Student: How can a small protein grip an exposed strand edge and a neighbouring helix, where hydrophobic side chains lie among charged ones? That is the problem posed by this bacterial class I SAM-dependent methyltransferase.

Target sequence: MVVQTIPARIRWAVDFMDIQPSDHVLEIGCGPGAGAELICSRLVTGKLFAIDRSESGVDRTKRRCQKYLDAGRLTVRQIDLATLRVPVKRLHKVFAFNVNLFWVRDASAEIALLHERILPGGSVFIFYEASHREQVPEMIERTSKALAAAGFRVSIVDSKQPAAVGIIGKR

Starting minibinder: MEDENTFVYELDSSNLALIKAYAEAYRILTNPDLSIEELKEKLRPYFESDDEDIKKMAHAAFRAFIKQR

Computed backbone of the complex, before any changes:
């Protein structure tokens, strides 16, 4: 029997998003697929579109989430968000965990694209682990300013256990 | 989704000074080397800010973060 663990930080983040059964969700940087697996388990009529710039991330997510791929609930694609080639729209939620592009460089074009693809009342959730706190204030400031500049209403969420922070933009 | 380990703060995104103040308050409040008295001293400019939003933010963050120590 094989049991795949979902890290506590991922579970906390997905729980915070309050995924609804009918949500249309984009995950940026799907990595080993833990986020995708948990989100898909919450969906009924909704769908998850998951992207990662790496072939390894895409392959790991596909293997982990095979039943959701087979059901048509999950699509996984190798896409670098920086190319601005996001083939989905009318999103309720966008999810990213430890995706550094939002704070290490000017991501205004990427965030403006996300704003266009999210429905009014929908949200983008950008999370970072916070166990090594030296850069977290900079992550908060830069991500918050970038979301605000794109027209989002910004909220910040902090978790002590697990150590994580989220910057949320509501359209 | 929210519990005693989770703090949520809604920013007024039109107030860029508030965003910067929150990031700085976060740096202060999460520094494990500072005593509670040192936290209060470093946060004094925010507690006494002329910007009502910054003042409210600092008090709310202080209350939430010291519970977690």
């Amino acid at each position: 029997m094989v049991v795949q663990t979902i890290p506590a930080r991922i579970r906390w983040a997905v729980d915070f998003m309050d995924i609804q059964p009918s949500d249309h969700v984009l995950e940026i940087g799907c990595g080993p697929g833990a986020g995708a697996e948990l989100i898909c388990s919450r969906l009924v009529t909704g769908k998850l579109f998951a992207i990662d710039r790496s072939e390894s991330g895409v392959d790991r997510t596909k293997r982990r989430c095979q039943k959701y791929l087979d059901a048509g609930r999950l699509t996984v694609r190798q896409i670098d968000l920086a190319t601005l080639r996001v083939p989905v729209k009318r999103l309720h939620k966008v999810f990213a965990f430890n995706v550094n592009l939002f704070w290490v460089r000017d991501a205004s074009a990427e965030i403006a694209l996300l704003h266009e693809r999210i429905l009014p009342g929908g949200s983008v959730f950008i999370f970072y682990e916070a166990s090594h706190r030296e850069q977290v204030p900079e992550m908060i400031e830069r991500t918050s300013k970038a979301l605000a500049a794109a027209g989002f209403r910004v909220s910040i969420v902090d978790s002590k256990q697990p150590a994580a922070v989220g910057i949320i933009g509501k359209r | 989704m929210e519990d005693e380990n989770t703090f949520v703060y809604e920013l007024d995104s039109s107030n860029l000074a508030l965003i910067k103040a929150y990031a700085e308050a976060y740096r202060i409040l999460t520094n494990p080397d500072l005593s509670i008295e040192e936290l209060k001293e470093k946060l004094r400019p925010y507690f006494e800010s002329d910007d009502e939003d910054i003042k409210k933010m600092a008090h709310a963050a202080f209350r939430a973060f010291i519970k977690q120590r």

Tutor: The binder pairs its strand with that edge and lays its first helix against the target's helix. Every structure here, and every gain, loss or tie, is computed rather than measured. Substitutions are always in the binder, and the partners they touch belong to the target.

Student: In the first helix, Y22 rests on I140 and I156, and A23 on P137 and E141. What about Y to R at position 22 with A to S at position 23?

Tutor: The modelled interaction gets much weaker, with no reliable placement of the binder. Both substitutions add polarity against largely nonpolar surface, which is probably costly.

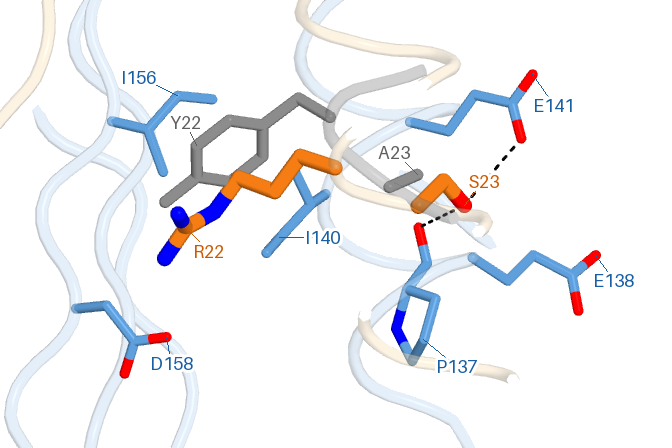
Y to R at position 22 and A to S at position 23 near target P137, I140, E141 and I156, with old side chains gray, new ones orange and target residues blue. Only one of the repeated predictions is pictured each time, with dashes for its possible hydrogen bonds; a bond that most other predictions lack is treated as absent in the text.

Student: Strand residue E10 grazes R153, loop residue L11 touches V154 and I156, and helical I19 meets E141, S144 and K145. Suppose we take E to K at position 10, L to Q at position 11 and I to M at position 19?

Tutor: Predicted binding is far weaker, and no convincing complex forms. Lysine near target R153 or polar glutamine beside target V154 could be responsible.

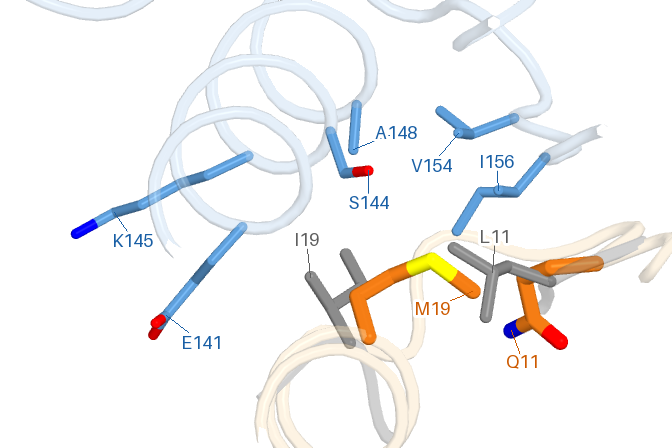
I to M at position 19 and L to Q at position 11, near target S144, K145, V154 and I156.

Student: And I to M at position 19 with R to H at position 27, where arginine lies against P137?

Tutor: The modelled interaction gets stronger, and this mutant becomes the baseline. M19 touches S144, K145 and now A148, while H27 keeps P137 and hydrogen-bonds to R133 and E134. Either could supply the gain.

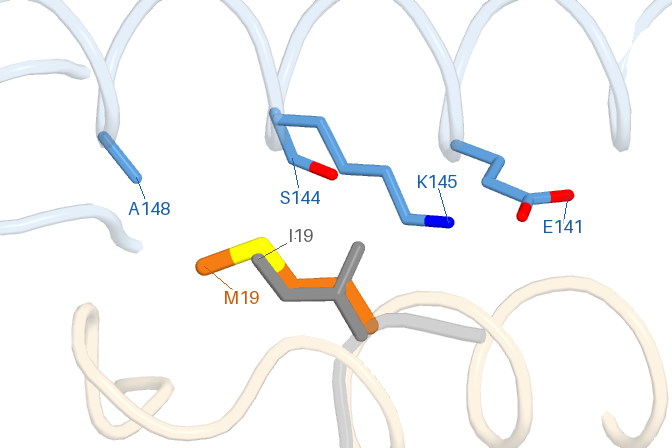
I to M at position 19, with target E141, S144, K145 and A148.

Student: E10 now forms a salt bridge with R153, loop residue P32 grazes R133, and Q68 in the third helix touches K160. What of E to K at position 10, P to N at position 32 and Q to L at position 68?

Tutor: The model gives a much weaker interaction. L68 still touches K160 and N32 has no lasting partner. K10 loses the salt bridge, making charge reversal a plausible cause.

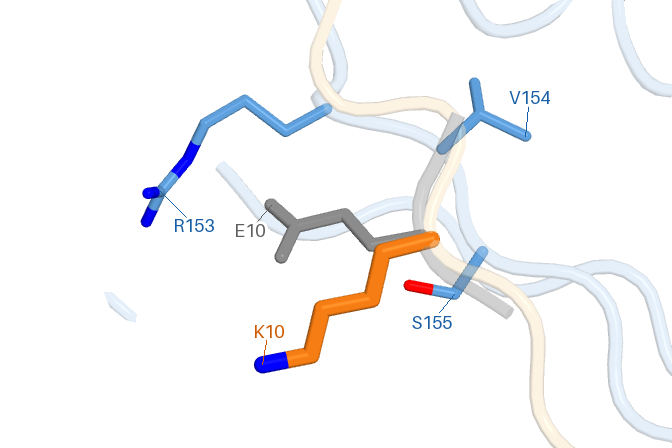
E to K at position 10, with target R153, V154 and S155.

Student: Terminal M1 brushes D15 and F16, and A23 still meets P137 and E141. How do M to R at position 1 and A to V at position 23 fare?

Tutor: The modelled interaction weakens sharply, leaving no dependable arrangement. Valine may crowd the target helix, though this pair cannot separate the causes.

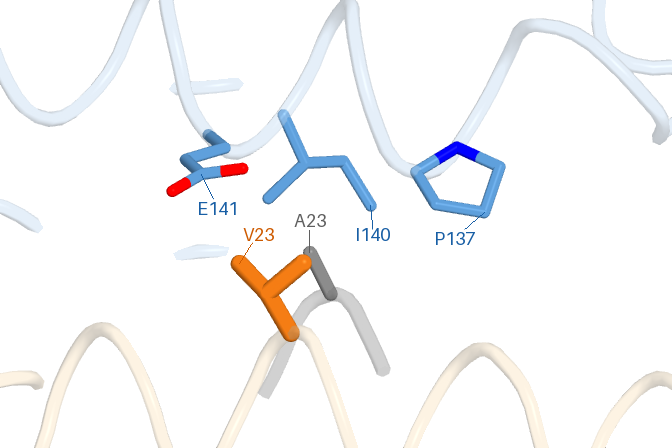
A to V at position 23, with target P137, I140 and E141.

Student: Take E to A at position 10, L to P at position 11 and Y to N at position 26. E10 pairs with R153, L11's backbone bonds to V154, and helical Y26 covers V136, P137 and I140.

Tutor: Binding is predicted to be much weaker. N26 hydrogen-bonds to R133 and D158 but keeps only I140 of its old partners. The salt bridge and backbone bond vanish too; proline, lacking an amide hydrogen, probably suits this edge poorly.

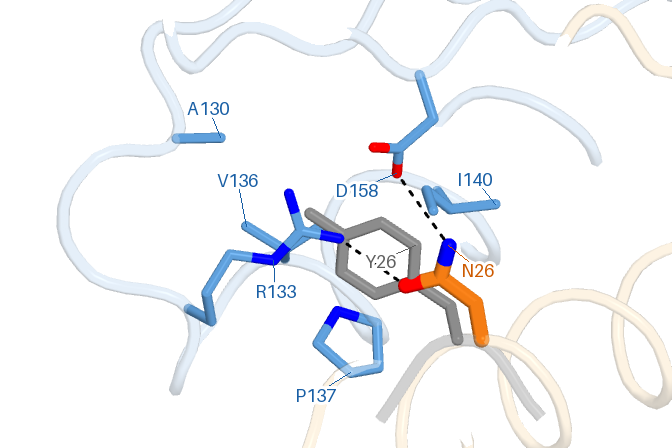
Y to N at position 26, with target R133, V136, P137, I140 and D158.

Student: What about just L to P at position 16, where the first helix leans on K145?

Tutor: The modelled interaction gets weaker. P16 hardly reaches K145, binder E10 loses its salt bridge, and binder S13 its bonds to the target backbone. Proline may shift the preceding loop.

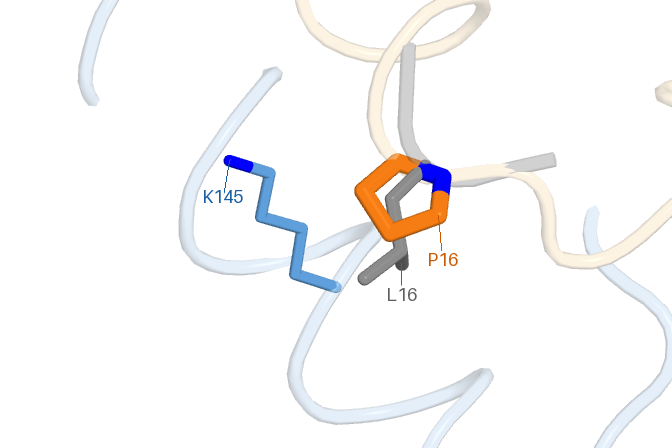
L to P at position 16, beside target K145.

Student: Strand residue T6 hydrogen-bonds to W12, H27 to R133 and E134, and Q68 touches K160. What follows from T to H at position 6, H to R at position 27 and Q to R at position 68?

Tutor: Predicted strength is about unchanged, so the baseline stays. R68 gains a salt bridge with D158, while H6 trades W12 for S159 and R27 keeps only P137. Gains and losses may cancel.

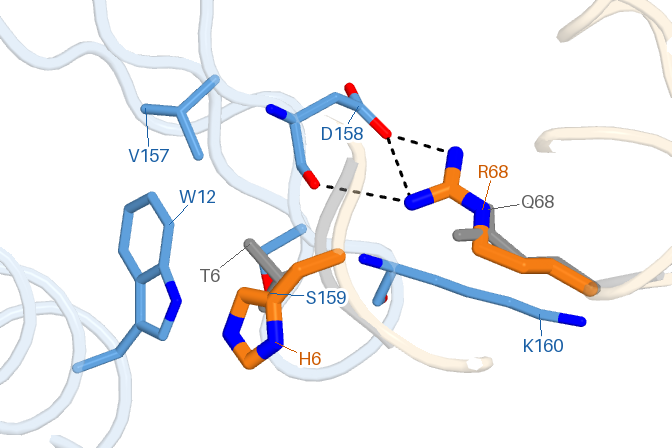
T to H at position 6 and Q to R at position 68, with target W12, D158, S159 and K160.

Student: And T to I at position 6, the partner of W12, with Y to R at position 22, over I140 and I156?

Tutor: The computed interaction is far weaker, without a trustworthy pose. Isoleucine cannot make threonine's side-chain hydrogen bond, and both mutants with R22 fare badly, suggesting that this hydrophobic patch resists charge.

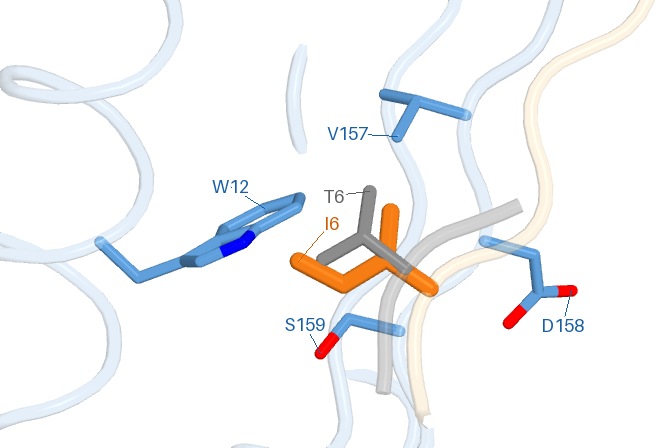
T to I at position 6, with target W12, V157, D158 and S159.

Student: The backbones of Y9 and L11 pair with I156 and V154. What happens with Y to E at position 9 and L to P at position 11?

Tutor: Modelled binding becomes much weaker, and the binder finds no clear seat. Glutamate favors strands less than tyrosine does and proline restricts the backbone, so the pairing probably suffers.

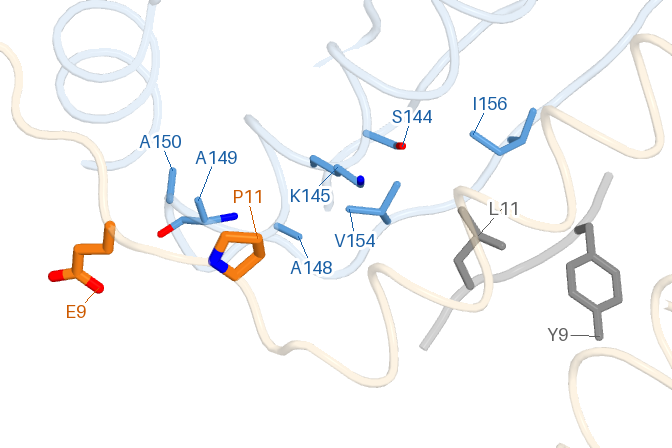
L to P at position 11 and Y to E at position 9, laid onto the earlier design's pose near target A148, V154 and I156.

Student: How about E to M at position 10, opposite R153, with K to R at position 20, which touches E141 from the first helix?

Tutor: That makes the modelled interaction much weaker. R20 keeps its contact, but M10 cannot form the salt bridge, and binder S13 loses its bonds to the target backbone. Losing the acid seems costly even without reversing its charge.

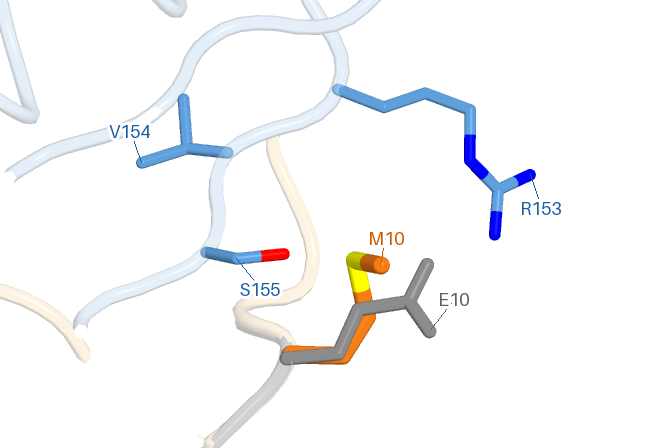
E to M at position 10, with target R153, V154 and S155.

Student: What does A to V at position 23 do alone, against P137 and E141?

Tutor: Predicted binding is far weaker, with no credible complex. This substitution suffices, probably because a branched side chain cannot fit where the helices approach so closely.

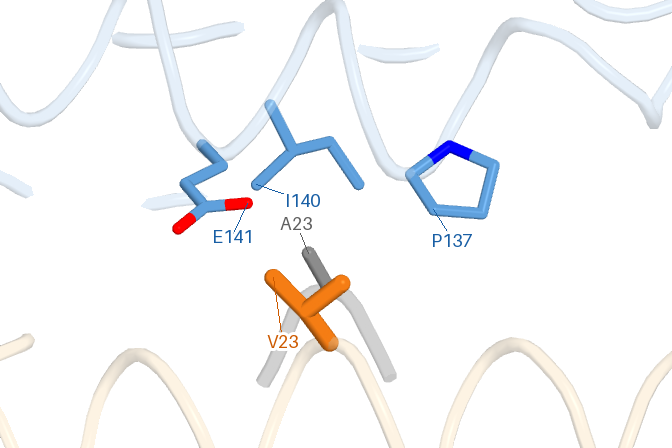
A to V at position 23, beside target P137, I140 and E141.

Student: And Q to R at position 68 alone, where glutamine rests on K160?

Tutor: The modelled interaction strengthens, giving a new baseline. R68 keeps K160 and adds a salt bridge to D158 and a hydrogen bond to its backbone. Charge pairing likely helps, and the accompanying substitutions may have masked it earlier.

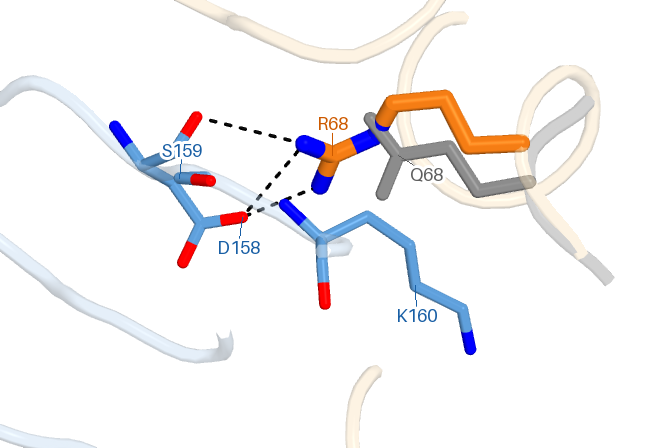
Q to R at position 68, with target D158, S159 and K160.

Student: Nearby, binder F65 also lies against D158. What about F to I at position 65?

Tutor: The interaction comes out much weaker in the model. I65 makes no persistent contact, and binder R68 loses its bond to the D158 backbone. The ring may fill space that supports this corner.

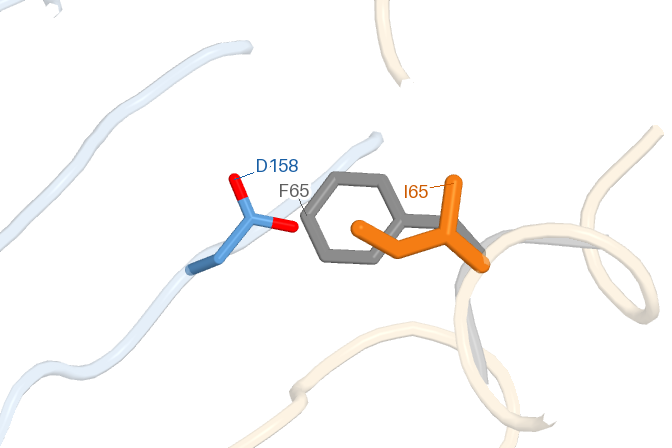
F to I at position 65, beside target D158.

Student: In the first helix, L16 touches K145, L18 has no regular partner, and H27 contacts R133 and P137. What of L to P at position 16, L to E at position 18 and H to R at position 27?

Tutor: The modelled interaction gets stronger, and all three enter the baseline. P16 touches K145, E18 has no steady partner, and R27 keeps only P137, while binder F7 and Y9 gain packing against I156. Since proline alone was unfavorable, context seems to matter; the contacts do not clearly explain the gain.

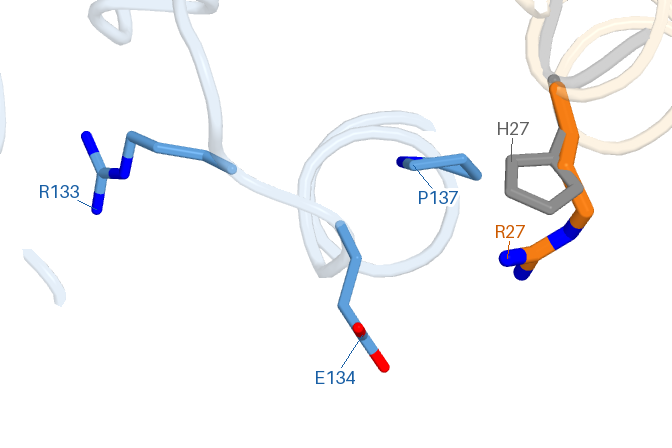
H to R at position 27, with target R133, E134 and P137.

Student: Y9 now lies on I156, and Y26 on V136, P137, I140 and V165. How do Y to L at position 9 and Y to I at position 26 fare?

Tutor: Much weaker binding is predicted. L9 keeps the backbone bond but loses the packing, and I26 merely grazes R133. Smaller aliphatic groups apparently lack the rings' reach.

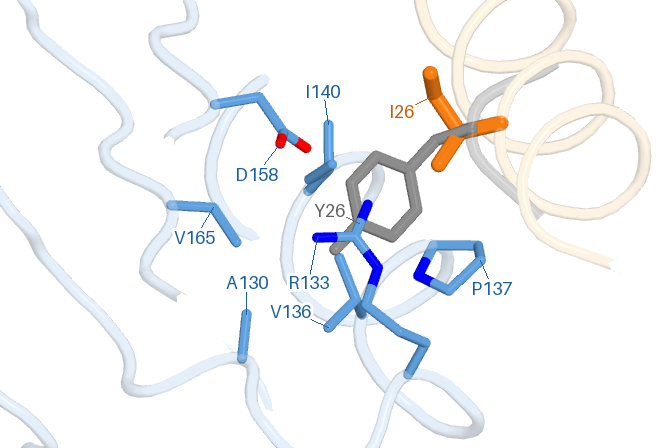
Y to I at position 26, with target R133, V136, P137, I140 and V165.

Student: Which design is best overall?

Tutor: The one carrying P16, E18, M19 and R68, with position 27 back to arginine. Its modelled interaction is far stronger than the starting design's, and its interface is confidently predicted.

Final sequence: MEDENTFVYELDSSNPAEMKAYAEAYRILTNPDLSIEELKEKLRPYFESDDEDIKKMAHAAFRAFIKRR

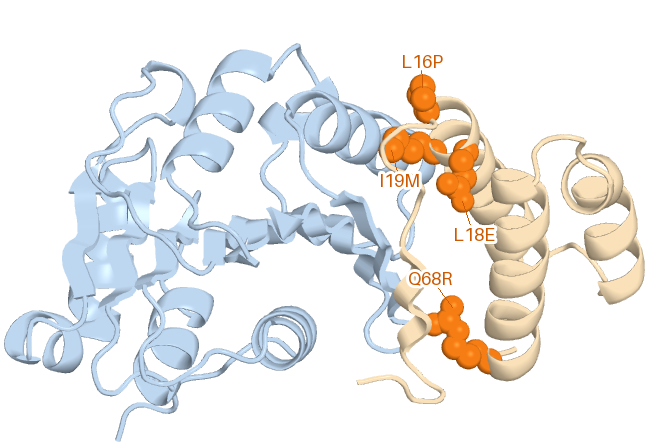
The final complex, with the target pale blue, the binder pale orange and side chains that differ from the start as orange spheres.

Student: So what does this target want from a binder?

Tutor: The predictions favor backbone pairing from binder positions 7, 9 and 11 to target D158, I156 and V154, with an acid at 10 facing R153. They favor aromatic rings at 9, 22 and 26 over the hydrophobic surface around target I140 and I156, and accommodate methionine at 19, though these preferences come from combined substitutions. Single substitutions support small alanine at 23, phenylalanine at 65 and arginine at 68, the last two beside target D158. They argue against valine at 23 and, less directly, against proline at 11, charge at 22 and removing the acid at 10.